A binder to this site on the FlgD/Vpr Ig-like domain-containing protein from unclassified Elusimicrobiota has to cover exposed nonpolar side chains while accommodating the charged groups around them, many of which are acidic. Variants of a nanobody (VHH) were examined against this surface, each made from and compared with the working design, the best so far. All structures and binding effects are computed estimates, and only experiment could confirm them.

Target sequence: MNKNTVHFVVCLFSIIASSYSFAEVAGALPKSPETLSRYSFYKAAERFSLTSVRPKIFCPDEADESVAKVCFTIDNPNFSEVSSTIYDINGNVVKVSLTEEGTELFSWDGRDSDNNVVSSGVYIYQLEADGKVVNGTVVVAR

Starting nanobody sequence: QVQLQESGGGLVQAGGSLRLSCAASGNLALLRVVGWYRQAPGKEREFVAAINSDGLTKYADSVKGRFTISRDNAKNTVYLQMNSLKPEDTAVYYCASNGLEYWGQGTQVTVSS

Residues are numbered sequentially along each chain rather than by an antibody scheme, and all substitutions are in the binder. Initially, its CDR1 and CDR2 loops lay over the target's Asp75 to Phe79 segment, while its framework met target Glu101 to Thr103.

The first variant, A50L, enlarged a CDR2 alanine that packed against target Phe79. The substitution was predicted to impair binding severely. No reliable bound arrangement emerged, possibly because a branched side chain was hard to fit beside the phenyl ring.

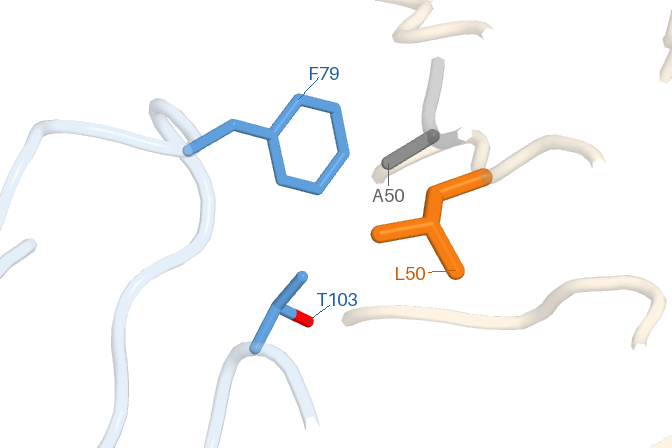
A50L is shown near target Phe79 and Thr103, with the old side chain gray, the new one orange and target residues blue. Each close-up shows one of several predicted models, with close polar atoms joined by dashes; the text follows the consensus of the predictions, so the two can differ.

N52F was paired with N98P. Binder Asn52 in CDR2 hydrogen-bonded to the backbone of target Pro77 and rested on Phe79, whereas Asn98 in CDR3 only grazed target Thr73, Asp75 and Glu104. Predicted binding deteriorated sharply, and the complex could not be modelled with confidence. Phenylalanine cannot supply the asparagine's hydrogen bond, a plausible cost, although the substitutions were not separated.

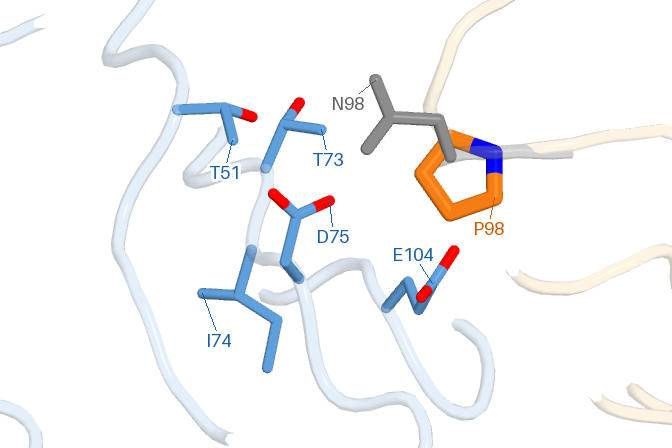
N98P is overlaid on the earlier pose, with target Thr51, Thr73, Ile74, Asp75 and Glu104.

V33T placed a hydroxyl on a CDR1 side chain that contacted target Pro77, Phe79 and Glu104. This was predicted to improve binding, and the variant became the working design. In a shifted pose, Thr33 stayed against Phe79 and hydrogen-bonded to Glu104. Threonine is shaped much like valine, so it probably suited this boundary between a ring and a carboxylate by serving both. The shift also separated binder Glu44 from the like-charged target Glu101, and binder Arg32 stopped packing on Asp75 but kept its salt bridge.

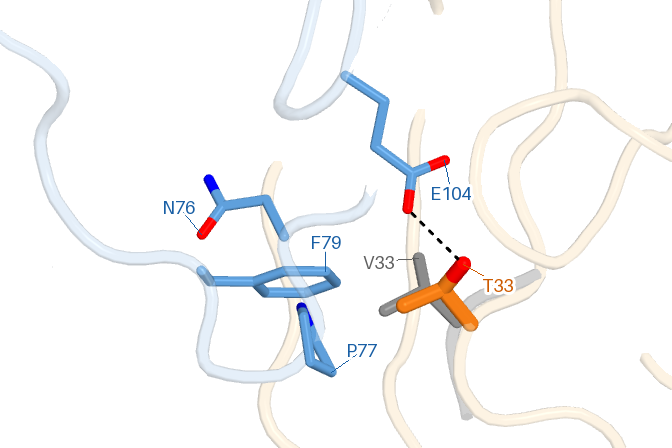
V33T is shown in the new pose, with target Asn76, Pro77, Phe79 and Glu104.

S53Q and L100E together altered a CDR2 serine without a stable contact and a CDR3 leucine that lay against target Thr73. The pair was predicted to impair binding. The binder moved, and Gln53 hydrogen-bonded to target Glu46, but Glu100 found no lasting partner. Lost packing and an added negative charge near an acidic surface may have outweighed the new bond.

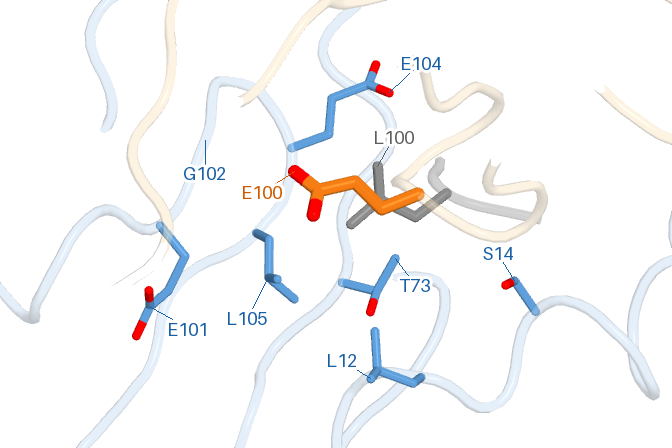
L100E is shown with target residues including Thr73, Glu101, Glu104 and Leu105.

D54S removed a CDR2 carboxylate that only brushed target Lys43. A large loss of binding was predicted. The pose changed and Ser54 made no persistent contact, but so marginal an initial interaction does not explain the size of the effect.

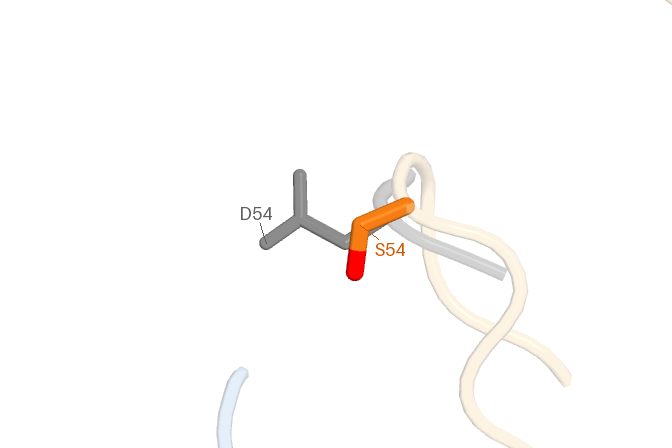
D54S is shown in the new pose, with no target residue close enough to draw.

R32G deleted the CDR1 side chain that formed a salt bridge with target Asp75 and leaned on Pro77. The calculations indicated impaired binding. Gly32 had no steady contact in the altered pose, and the missing packing or a more flexible loop could have been responsible.

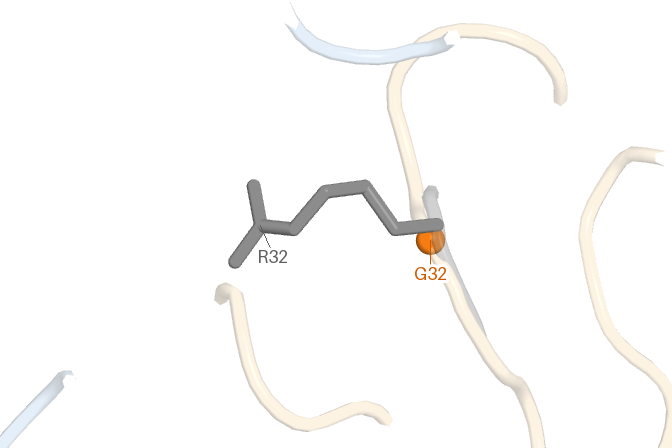
R32G is shown in the new pose, with no target residue within drawing range.

In the L56K variant, lysine replaced a CDR2 leucine that sat against target Phe79. Binding was predicted to weaken. After a shift in pose, Lys56 still touched Phe79 and added a hydrogen bond to the backbone of target Asn78. That bond may have been too little compensation for bringing a charge to a nonpolar contact.

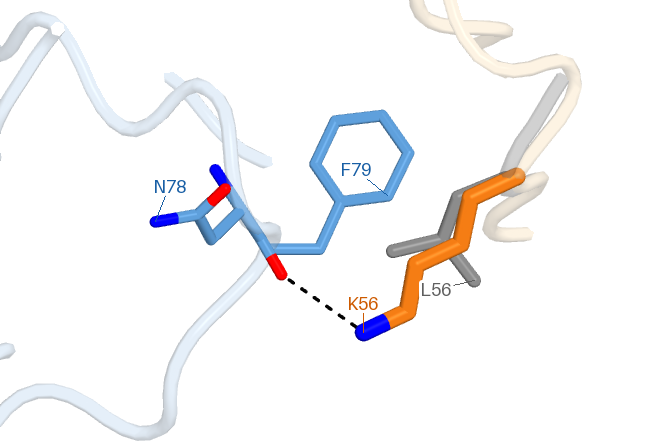
L56K is shown in the new pose beside target Asn78 and Phe79.

R32I and N52W made two polar binder residues hydrophobic: Arg32, which engaged target Asp75 and Pro77, and Asn52, which bonded to the Pro77 backbone and touched Phe79. The combination was predicted to impair binding greatly and gave no dependable pose. As with N52F, an aromatic ring had replaced the small amide, suggesting a poor fit at position 52, though neither change was tested alone.

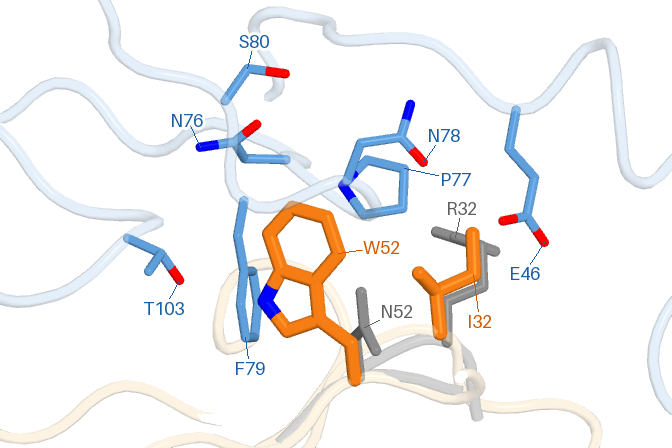
R32I and N52W are overlaid on the earlier pose, with target residues including Pro77, Asn78 and Phe79.

A50Y introduced a ring where the binder's alanine methyl group met target Phe79. Predicted binding fell steeply. The model settled on no convincing complex, consistent with limited room for rigid or branched bulk at this position.

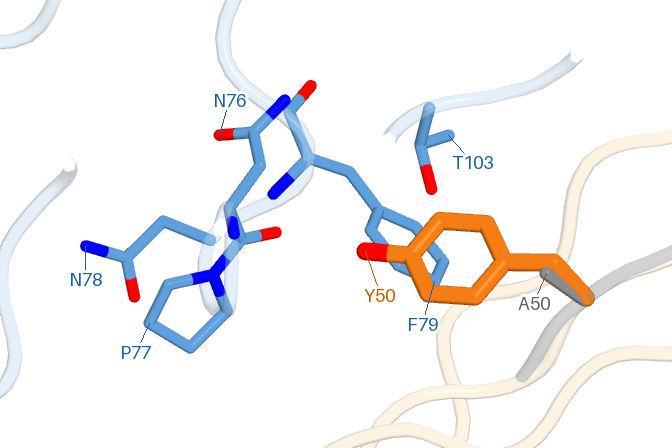
A50Y is overlaid on the earlier pose, with target Asn76 to Phe79 and Thr103.

N98Y enlarged the CDR3 asparagine, which now made only glancing contact with target Glu104. This variant was expected to bind far more weakly. Its placement was uncertain, so the cause could not be read from contacts, although the ring may have crowded the loop.

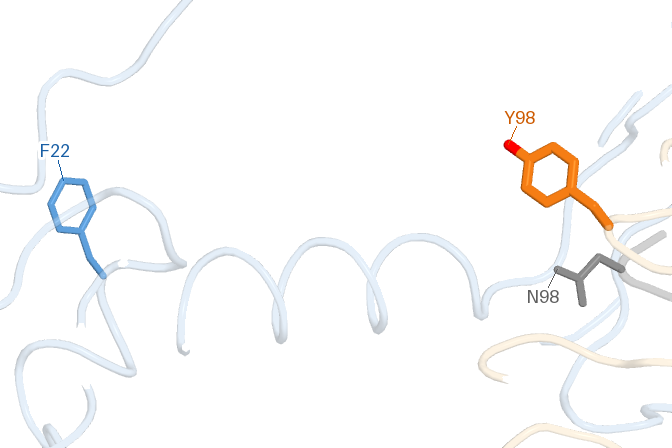
N98Y is shown with target Phe22.

L100I moved the branch point of the binder leucine that rested on target Thr73. The predicted impairment was large. Ile100 lost steady contact as the pose shifted, and the backbone hydrogen bond from binder Gly99 to target Glu104 disappeared, while binder Asn98 packed against and bonded to that glutamate instead. Branching nearer the backbone may have disturbed the shape of CDR3.

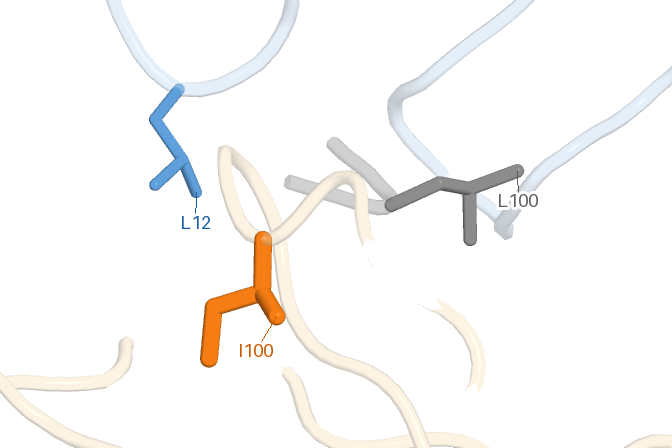
L100I is shown in the new pose with target Leu12.

L56Y was combined with E101R. Binder Leu56 packed against target Phe79, and the binder's own Glu101, in CDR3, scarcely reached target Ile15. Together the substitutions were predicted to impair binding severely. Without a trustworthy pose, the effect could not be assigned to either the larger ring or the reversed charge.

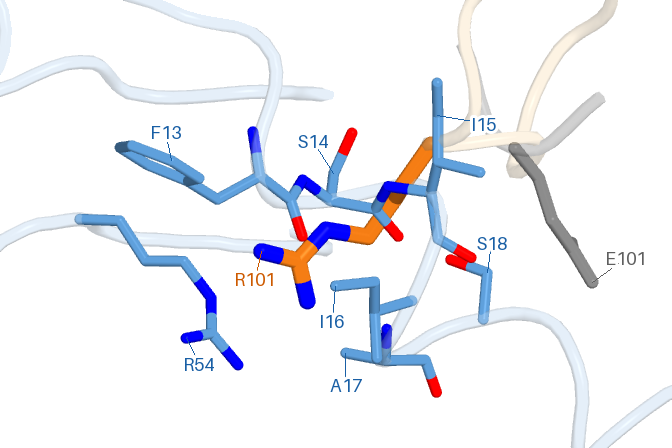
E101R is overlaid on the earlier pose, with target Phe13 to Ser18 and Arg54.

G99A added a methyl group to the CDR3 glycine whose backbone hydrogen-bonded to target Glu104. Improved binding was predicted, and the substitution joined V33T in the working design. Ala99 retained the bond in an adjusted pose and packed against target Thr51 and Asp75, while binder Thr33 gained packing on Glu104. The methyl probably filled a small space and may also have restrained the loop.

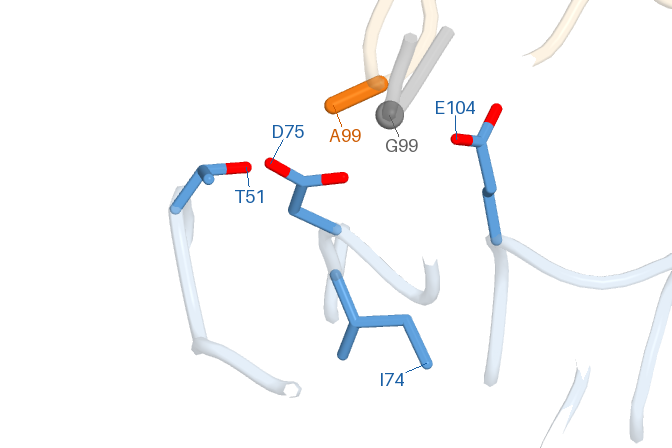
G99A is shown with target Thr51, Ile74, Asp75 and Glu104.

The next variant combined S53D, at the binder serine that lacked a regular partner, with N98P, at the asparagine that skimmed target Glu104. The pair was predicted to improve binding, and both were carried forward. Asp53 formed a salt bridge with target Arg47, and Pro98 packed against target Glu104 and Leu105. With the accompanying shift, binder Ala99 gained a backbone hydrogen bond to target Thr51 and binder Tyr37 met target Glu101, although binder Arg32 approached the like-charged Arg47. Charge pairing and a stiffer CDR3 could both have contributed. The result also cast suspicion on N52F in the earlier pairing with N98P, though the background had changed.

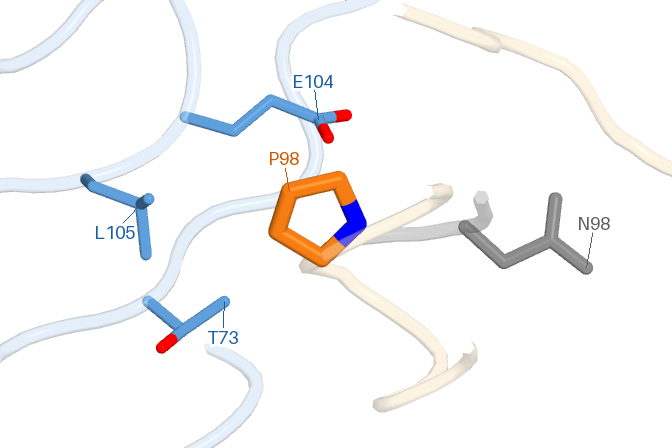
N98P is shown in the new pose with target Thr73, Glu104 and Leu105.

R32P replaced the binder arginine that paired with target Asp75, rested on Pro77 and now lay near Arg47. Predicted binding was essentially unchanged, and the working design was retained. Pro32 kept the Pro77 contact, and relief of the repulsion may have offset the lost salt bridge. Unlike glycine, proline also offered packing and rigidity.

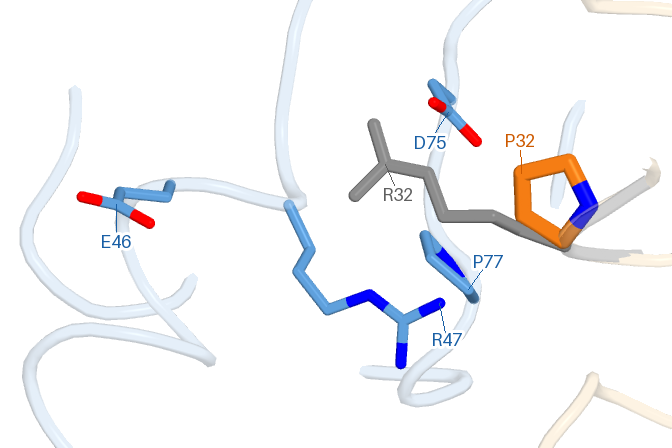
R32P is shown with target Glu46, Arg47, Asp75 and Pro77.

A50M lengthened the binder alanine that lay against target Phe79. It made little difference to predicted binding and was not adopted. Met50 packed on Phe79, while binder Thr33 traded that ring for target Pro77 and hydrogen-bonded to Glu104. A flexible, unbranched chain may have fitted where leucine and tyrosine did not, although those were tested in earlier backgrounds.

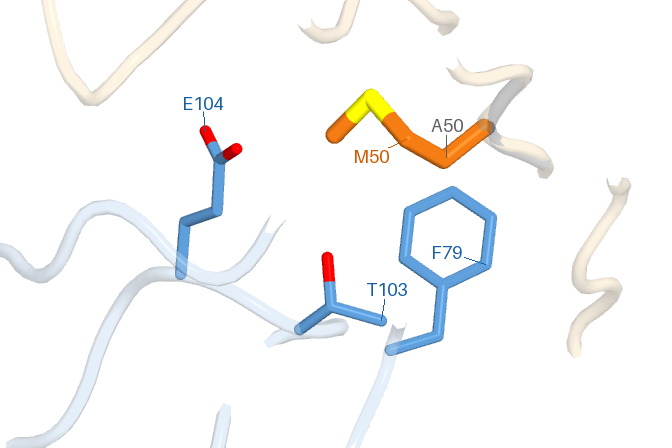
A50M is shown in the new pose with target Phe79, Thr103 and Glu104.

P98N and A99G restored the original CDR3. Binder Pro98 had packed on target Glu104 and Leu105, and Ala99 had touched Asp75 and made backbone hydrogen bonds to Thr51 and Glu104. The reversal was predicted to impair binding. Both restored residues made only faint contacts, and binder Arg45 lost its salt bridge to target Glu101 as the pose moved. Fresh hydrogen bonds from binder Thr33 and the Phe47 backbone apparently did not compensate, supporting a joint role for the proline and alanine.

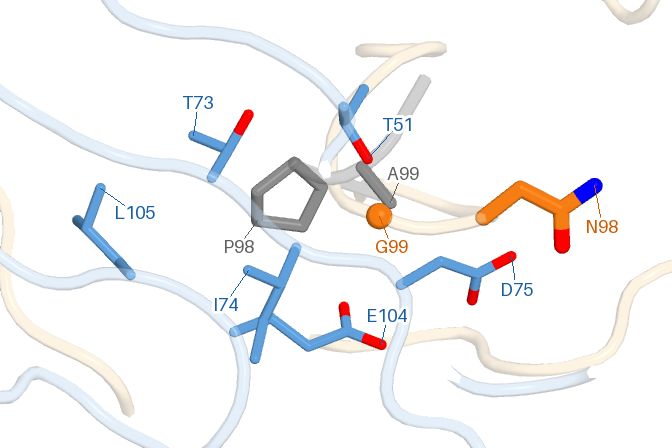
P98N and A99G are shown with target Thr51, Thr73, Ile74, Asp75, Glu104 and Leu105.

The best design overall carried V33T, S53D, N98P and G99A. It was predicted to bind far better than the starting nanobody, and its interface was modelled with confidence.

Final sequence: QVQLQESGGGLVQAGGSLRLSCAASGNLALLRTVGWYRQAPGKEREFVAAINDDGLTKYADSVKGRFTISRDNAKNTVYLQMNSLKPEDTAVYYCASPALEYWGQGTQVTVSS

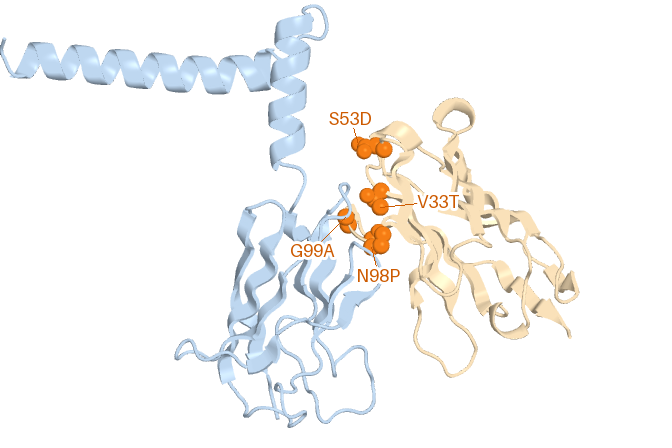
The final complex is shown with the target pale blue, the binder pale orange and the substituted side chains as orange spheres.

For this target, the predictions favored close packing around its Phe79, with polar groups placed where they had partners. On the binder, that meant threonine at position 33 near target Glu104, alanine or methionine at 50, asparagine at 52 for the target Pro77 backbone, and leucine at 56. In CDR3, compact Pro98 and Ala99 suited the surface formed by target Thr51, Asp75, Glu104 and Leu105. Salt bridges joined binder Asp53, Arg45, Glu44 and Glu101 to target Arg47, Glu101, Lys69 and Arg54, respectively, although their individual contributions were not isolated. Binder position 32 accepted arginine or proline against target Pro77, and Asp54 and Leu100 were best retained despite their limited contacts. The predictions disfavored glycine at 32, leucine or tyrosine at 50, lysine at 56, tyrosine at 98 and, on the evidence of paired substitutions only, aromatic residues at 52.